Tuning a minibinder against a YjbQ family protein

Our target is a YjbQ family protein from Actinomycetota.

Target sequence: MEDSPRPPGRWSTTATEVPAVTSVEIPYSIACALPSLTVIDITNDVSHELARNGHRDGIAYISPADESGIVRVNEREMGFFEDLEDLLERLVPLAVGDRERLVRFLVGPRTEQIPFRDAELCLGTWQRVLLLGFDGSTPGGWTLTTVG

Starting minibinder sequence: LSERQERRIKRYVDILNKAAKKDNEPTLLRVVKVLDKMAKLNPEAEERILEYFSPEGRKAYEKLRKELKRQQ

Computed backbone of the complex, before any changes:
């Protein structure tokens, strides 16, 4: 990306929206074996999409494709997801009338922003980009927007 | 089944049984979806879930499972 110095006080950016990846591999079931919480590891899919579109360096904004999902960065560790499922049920039981909104607020924000270099996300050694669904639902997909 | 999984089953079925008694449809839809997923992922869990249903809970579960499948 070439610098755009023309306007004073403005950053030179290029933002490109990449179509959502709607296909989700069943192997994510290992992380998705929980009754309410669905966890899908989209890290490799995101990296692949960056490379396909010629984006080498920048910041990736990764969002769920619909309102029901959330994107977060975390280690893909089953014990943590088990604890998260139990914690959410303790704080906002399935019987609570406004559960969906409360859960989204507690877990949010829904979008992650991650630097990337040479078409690879700058993540810690064990960190993954996770697409989360709740209450037995599977998220429909995700979107990628880049700056840089 | 682990102790954690057993507690989870009992908790969700208790929610189902209570919601069925009160005809609390929003809660029923949520918990039926969760129990259906749990049963599909683990046949041993399904066996334990069925064991803990009240008559009202089982009726509500079976009815709403059919409705969820109809939407597919």
């Amino acid at each position: 990306m070439e610098d755009s110095p023309r306007p004073p006080g403005r950053w030179s950016t290029t933002a490109t929206e990449v179509p959502a990846v709607t296909s989700v591999e069943i192997p994510y079931s290992i992380a998705c074996a929980l009754p309410s919480l669905t966890v899908i590891d989209i890290t490799n899919d995101v990296s692949h999409e960056l490379a396909r579109n010629g984006h080498r360096d920048g910041i990736a904004y990764i969002s769920p494709a619909d309102e029901s999902g959330i994107v977060r960065v975390n280690e893909r560790e089953m014990g943590f997801f088990e604890d998260l499922e139990d914690l959410l049920e303790r704080l906002v039981p399935l019987a609570v009338g406004d559960r969906e909104r409360l859960v989204r607020f507690l877990v949010g924000p829904r979008t992650e922003q991650i630097p990337f270099r040479d078409a690879e996300l700058c993540l810690g050694t064990w960190q993954r980009v996770l697409l989360l669904g709740f209450d037995g639902s599977t998220p429909g997909g995700w979107t990628l927007t880049t700056v840089g | 089944l682990s102790e954690r999984q057993e507690r989870r089953i009992k908790r969700y079925v208790d929610i189902l049984n209570k919601a069925a008694k009160k005809d609390n449809e929003p809660t029923l839809l949520r918990v039926v979806k969760v129990l259906d997923k749990m049963a599909k992922l683990n046949p041993e869990a399904e066996e334990r879930i069925l064991e803990y249903f009240s008559p009202e809970g089982r009726k509500a579960y079976e009815k709403l499972r059919k409705e969820l499948k109809r939407q597919q």

All the structures and outcomes we will discuss come from a structure prediction model, and none has been tested in the laboratory.

Round one makes four mutations in the binder's second helix: T27S, R30N, V34I and K37D. The variant ranks far worse, and the model cannot place it reliably on the target. In the starting design, T27 rests against target A95, and V34 against target P35, S36, L94 and D135. R30 hydrogen-bonds to the backbone of target L94 and V96 and forms a salt bridge with E100, while K37 hydrogen-bonds to the target loop around L34. Shortening both long, positive side chains probably costs those links, but we cannot single out one mutation. The starting design remains the running best.

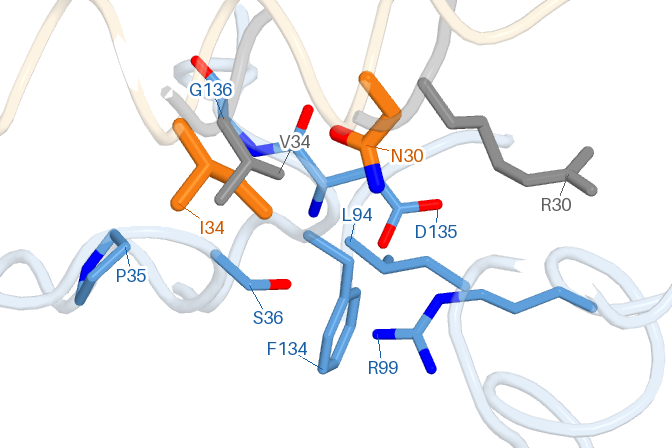
R30N and V34I, with the variant laid onto the earlier pose near target P35, L94 and D135; old side chains are gray, new ones orange and target residues blue. Here and below, any dashes link polar atoms that lie close in one sampled model; the discussion ignores those that don't recur across predictions.

Round two moves to the binder's first helix with R4H, and predicted affinity is lower. The arginine lies along target E82 and forms salt bridges with D83 and D86, an acidic patch on a target helix. Histidine is shorter and mostly uncharged, so it is probably a poor partner for those carboxylates. The variant has no dependable placement to inspect, and we keep R4.

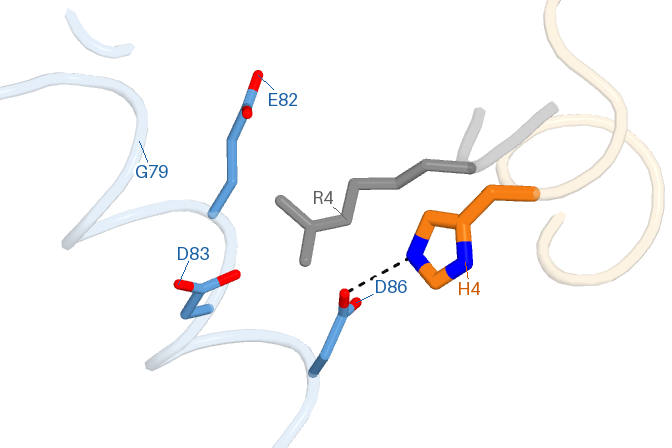
R4H beside target E82, D83 and D86.

Round three combines R11W, R30Y, V31E and M38R. Computed binding goes down, again with the position of the binder left uncertain. R11, in the first helix, has a salt bridge to target E89 that tryptophan cannot make, and tyrosine removes the charge of R30. In the second helix, V31 and M38 touch target L94 and P35, so their replacements bring charges toward nonpolar side chains. Any of these could contribute, and none is kept.

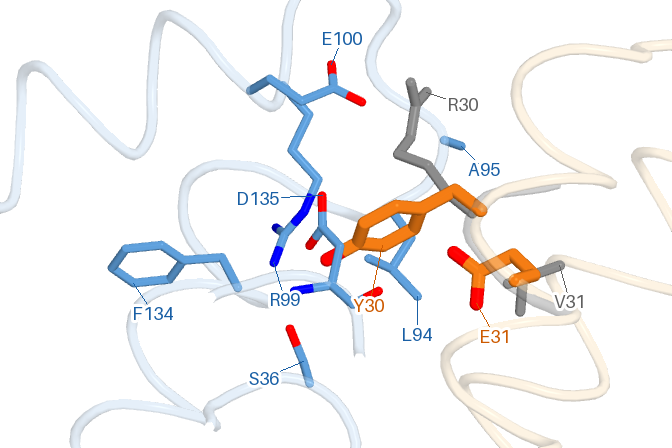
R30Y and V31E, with the variant laid onto the earlier pose near target L94, R99, E100 and D135.

In round four we have R30H on its own, and the design ranks far worse. Besides its backbone hydrogen bonds and its salt bridge to target E100, the arginine lies against target R99 and D135. The model finds no convincing arrangement with histidine, which likely lacks the reach and the hydrogen-bond donors to do all this. Changing position 30 alone is enough for a large predicted loss, so R30 stays.

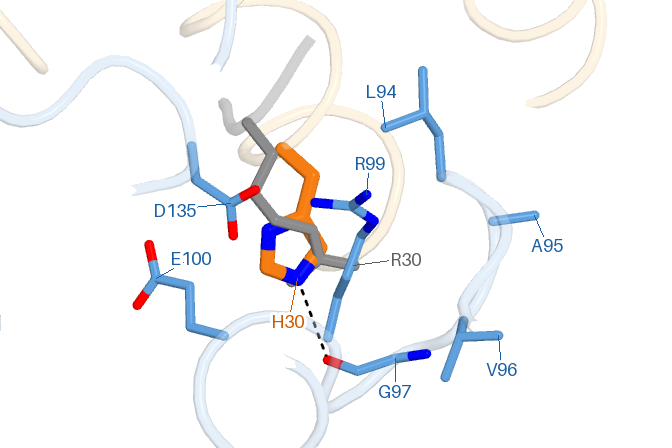
R30H near target L94, V96, R99, E100 and D135.

Round five is R8K, in the first helix, and the modelled interface improves. Where arginine pairs with target E82 and D86, lysine pairs with E85, D86 and E89. Its neighbours on the binder adjust too. R4 trades target D83 for E85 and adds a hydrogen bond to the backbone of E82, Y12 gains a hydrogen bond to target E89, and R11 keeps only its salt bridge there. The charge is unchanged, so the benefit plausibly comes from how the slimmer lysine lets this helix settle along the acidic patch. This becomes the running best.

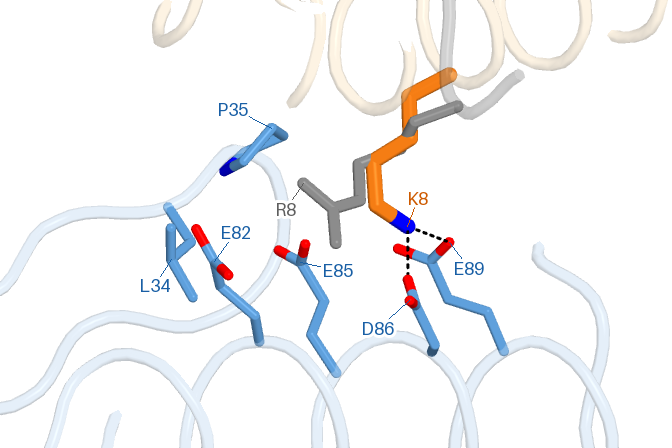
R8K among target E82, E85, D86 and E89.

Round six brings R4E, R7Y, Y12D and R30Q. Predicted affinity is much lower, and no trustworthy complex emerges. Binder R7 only grazes target D86, but the other positions are well engaged. R4E and Y12D put negative charges opposite the target's acidic helix, and Y12D also removes a ring that sits against target P35, E89 and L94. Glutamine at 30 cannot keep the arginine's salt bridges, now to target E100 and D135. Repulsion and lost contacts are both likely, and we discard the set.

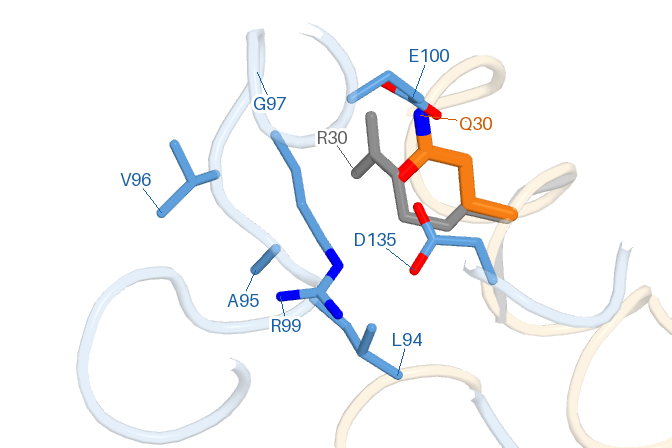
R30Q, with the variant laid onto the earlier pose near target L94, V96, G97, E100 and D135.

Round seven tries R4V, which is predicted to weaken binding. Valine makes no lasting contact with the target, so the arginine's links to target E82, E85 and D86 disappear, and binder K8 also loses its salt bridge to E89. New packing by binder K33 and L41 apparently does not compensate. Together with the histidine result, this suggests that position 4 needs length and positive charge. The running best is unchanged.

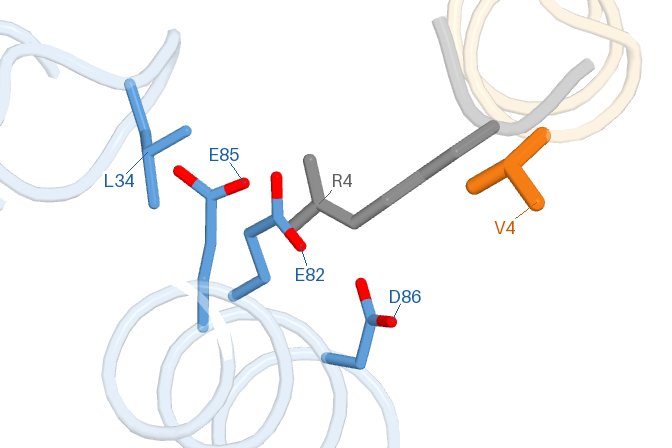
R4V facing target E82, E85 and D86.

Round eight is T27I, in the second helix, and computed binding goes up. Threonine and isoleucine both rest against target A95, but with isoleucine present, binder I15 from the first helix reaches that alanine as well. Isoleucine keeps threonine's branched shape while being larger and wholly nonpolar, so a reasonable reading is that A95 gains a better hydrophobic cover. We carry I27 forward.

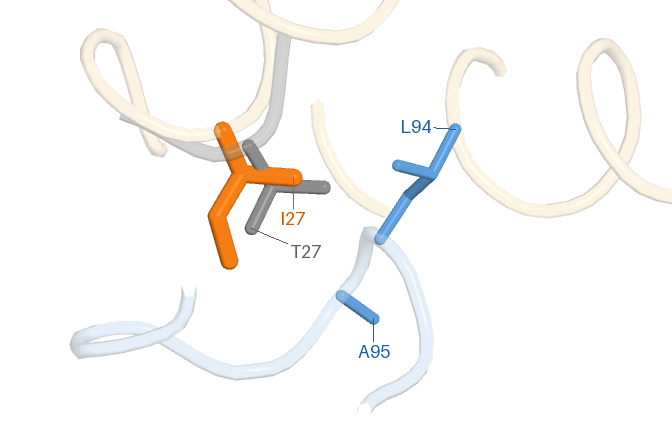
T27I next to target L94 and A95.

Round nine combines L29K, K37N, L41Q and K69R, and the variant ranks better. Binder positions 29 and 69 have no persistent target contact before or after. At 37, lysine hydrogen-bonds to target T38 and the backbone of target L34 and L37; asparagine instead bonds to the backbone of P35 and G136. At 41, leucine leans on target A33 and L34, while glutamine hydrogen-bonds to the backbone of A33. Some packing is lost, between binder V31 and target L94 and between binder V34 and target D135. Amides are good partners for exposed backbone, which may explain the gain, but no mutation is tested alone. All four join the running best.

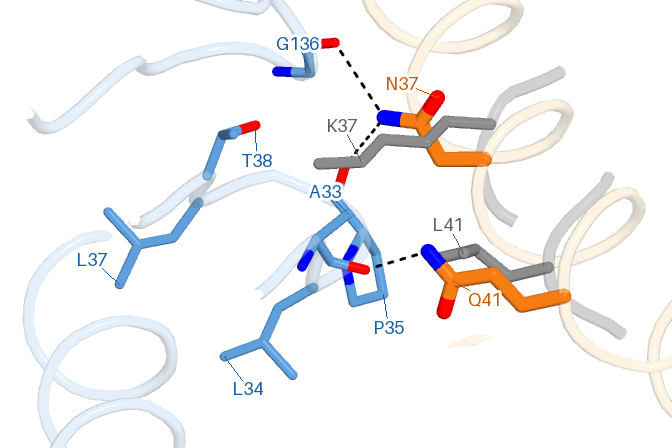
K37N and L41Q near target A33, L34, P35 and G136.

Round ten applies K8R, I27S, N37E and Q41E. The modelled interface deteriorates sharply, and the binder's position becomes uncertain. K8R undoes an earlier gain, and serine offers target A95 much less surface than isoleucine does. The glutamates replace amides that hydrogen-bond to target backbone, and unlike amides they cannot donate such bonds. They also add negative charge against an already acidic target. We cannot divide the loss among them, and none is retained.

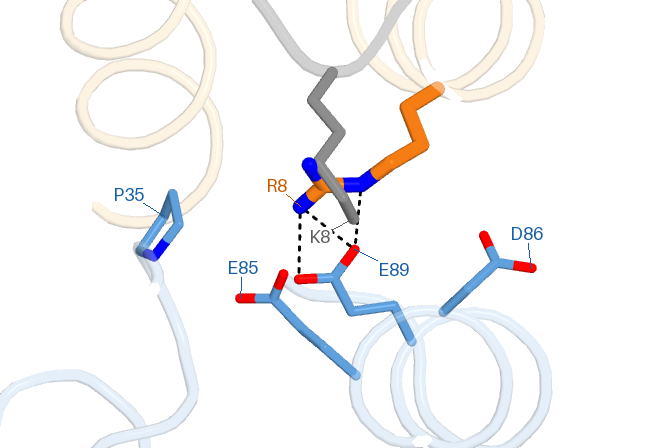
K8R near target E85, D86 and E89.

Round eleven is I15L, in the first helix, and predicted affinity is lower. Isoleucine touches target A95; leucine touches both A95 and L94, while binder V34 loses its own contact with L94. Perhaps the different branching disturbs the fit between the helices, though the contacts do not settle it. Touching more of the target is no guarantee of a better prediction, and I15 stays.

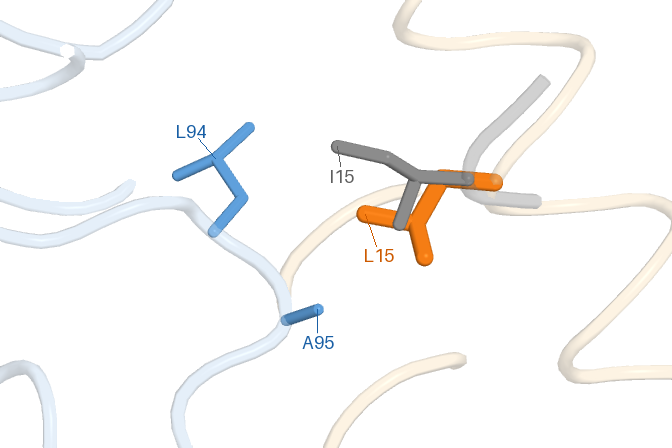
I15L beside target L94 and A95.

With F53L in round twelve, computed binding is essentially unchanged. This position lies in a binder loop, and neither side chain stays in touch with the target, which fits the neutral result. The running best keeps its phenylalanine.

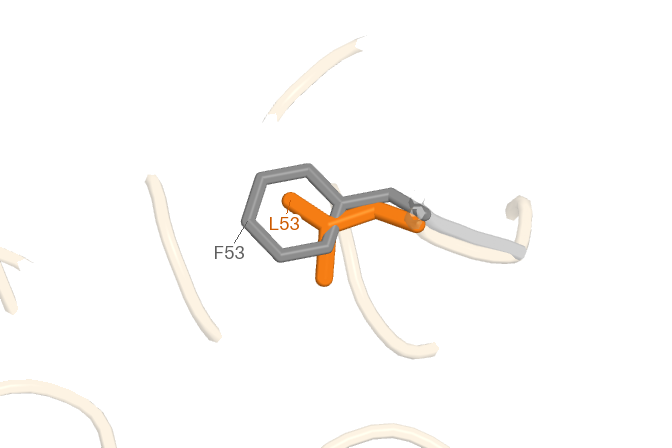
F53L, with no target residue close enough to be drawn.

Round thirteen tries R30W, and it is predicted to weaken binding greatly. Tryptophan still lies against target L94, R99 and D135, even reaches E89, and hydrogen-bonds to D135. But the arginine's salt bridge to D135 is gone, along with its hydrogen bonds to the backbone of target L94, V96 and G97. Binder Y12 and V34 also come away from L94, and I15 from A95. Bulk seems unable to replace the arginine's polar network, and it may crowd the neighbours. We keep R30.

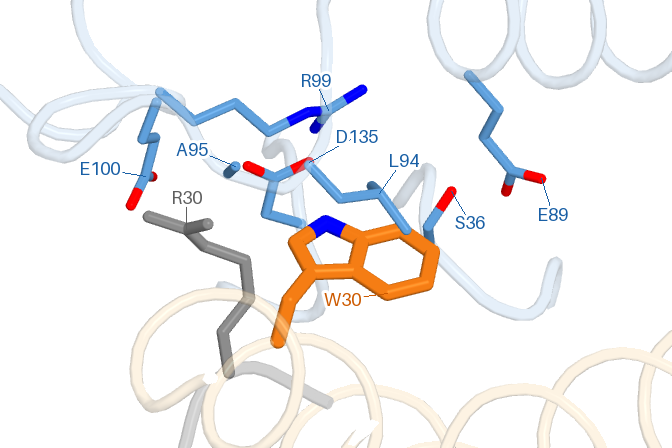
R30W among target E89, L94, R99 and D135.

Round fourteen makes Y12L, I15D, I27F and N37S. This variant ranks far worse, with no reliable docking. Leucine cannot make the hydrogen bond from Y12 to target E89. Aspartate and phenylalanine put a charge and a large ring where the isoleucines cover target A95, and serine may be too short for the backbone bonds of N37. These are all candidate explanations, and the whole set is dropped.

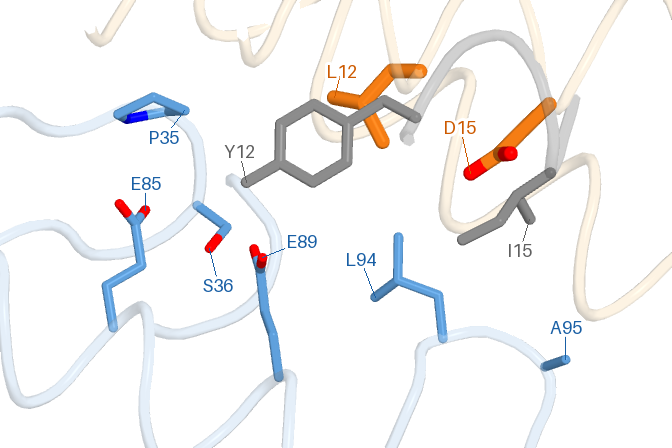
Y12L and I15D near target P35, E89, L94 and A95.

Round fifteen is Y12E alone, and computed binding falls steeply. Tyrosine sits against target P35, E89 and L94, and hydrogen-bonds to E89. Glutamate keeps only the packing on L94 and brings its negative charge close to E89. Binder V31 and N37 pick up contacts with target L94 and P35, apparently to little benefit. Repulsion may contribute, as may the loss of the ring. Y12 remains.

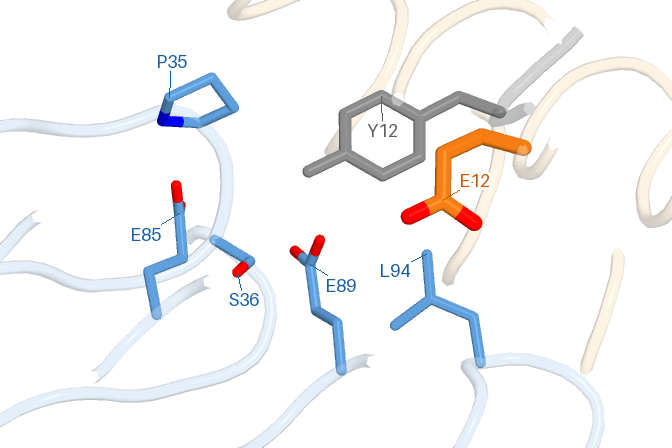
Y12E near target P35, E89 and L94.

Round sixteen puts Y12M at the same position, and predicted affinity is again far lower. Methionine also holds on to target L94 alone. Binder K8 loses target E89, V34 loses L94, and R4 shifts from E85 to D83, while V31 and N37 gain the same contacts as with glutamate. Since methionine is neutral, repulsion cannot be the common explanation. More likely this position needs tyrosine's broad ring and hydroxyl to span P35 and E89, so we keep it.

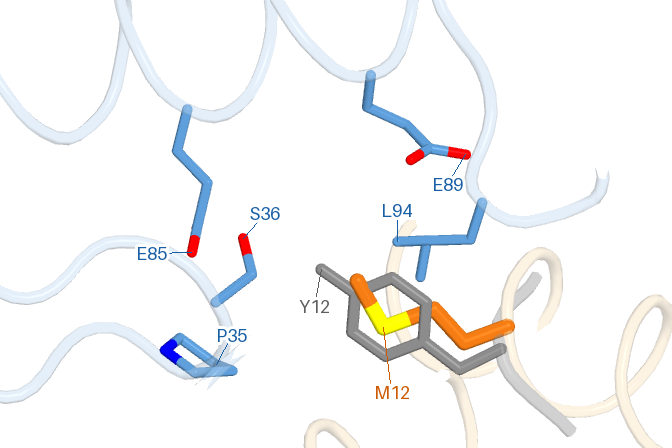
Y12M near target P35, E89 and L94.

Round seventeen is M38F, in the second helix, and the modelled interface deteriorates markedly. Both side chains rest on target P35, so that contact does not explain the loss. The differences lie elsewhere: binder R4 moves from target E85 toward E82 and D83, K8 loses E89, and R30 stops packing against L94, although V34 regains D135. The rigid ring may shift the binder where flexible methionine can adapt. M38 stays.

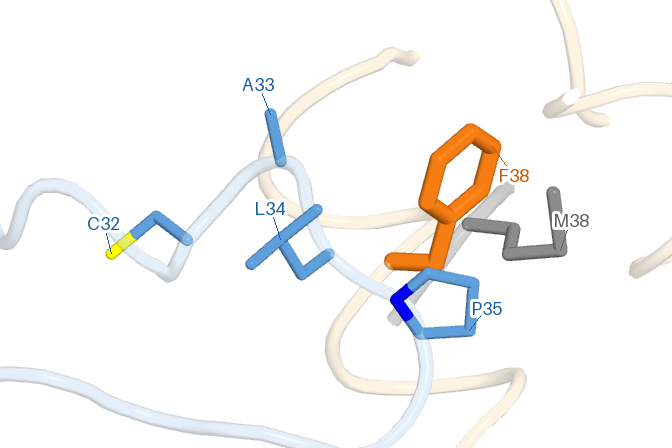
M38F beside target A33, L34 and P35.

The best design overall is therefore the one from round nine, carrying R8K, T27I, L29K, K37N, L41Q and K69R. It ranks far better than the start, and the model is confident in its interface.

Final minibinder sequence: LSERQERKIKRYVDILNKAAKKDNEPILKRVVKVLDNMAKQNPEAEERILEYFSPEGRKAYEKLRKELRRQQ

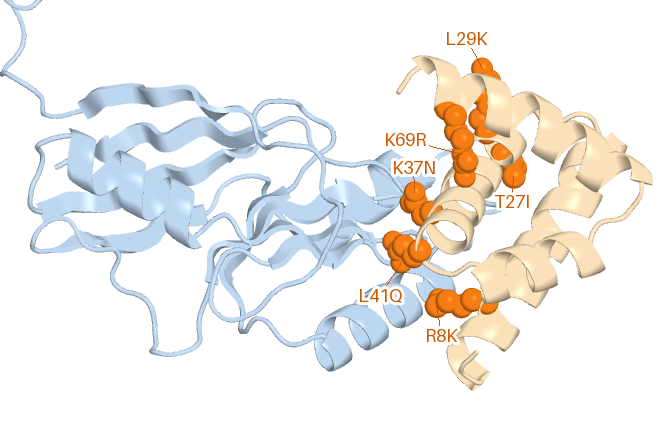
The whole final complex, with the target pale blue, the binder pale orange and the side chains that differ from the start as orange spheres.

So what does this target want from a binder? The predictions favor positive side chains along the first helix, with R4, K8 and R11 facing the target's acidic E82, E85, D86 and E89. Lysine is preferred to arginine at 8. They most strongly favor tyrosine at 12, spanning target P35, E89 and L94, and arginine at 30, tying the backbone of target L94, V96 and G97 to D135.

Around these, the predictions favor nonpolar side chains of moderate size: isoleucines at 15 and 27 over target A95, and flexible methionine at 38 on P35, with V34 nestled between P35 and L94. At the edge, binder K33 hydrogen-bonds to target S137, and the amides N37 and Q41 meet target backbone, although their support comes only from a combined change. What the predictions disfavor is removing the charge at 4, replacing Y12 or R30, placing bulky rings at 30 or 38, and, judging mostly from combined mutations, adding acidic residues to the binding face.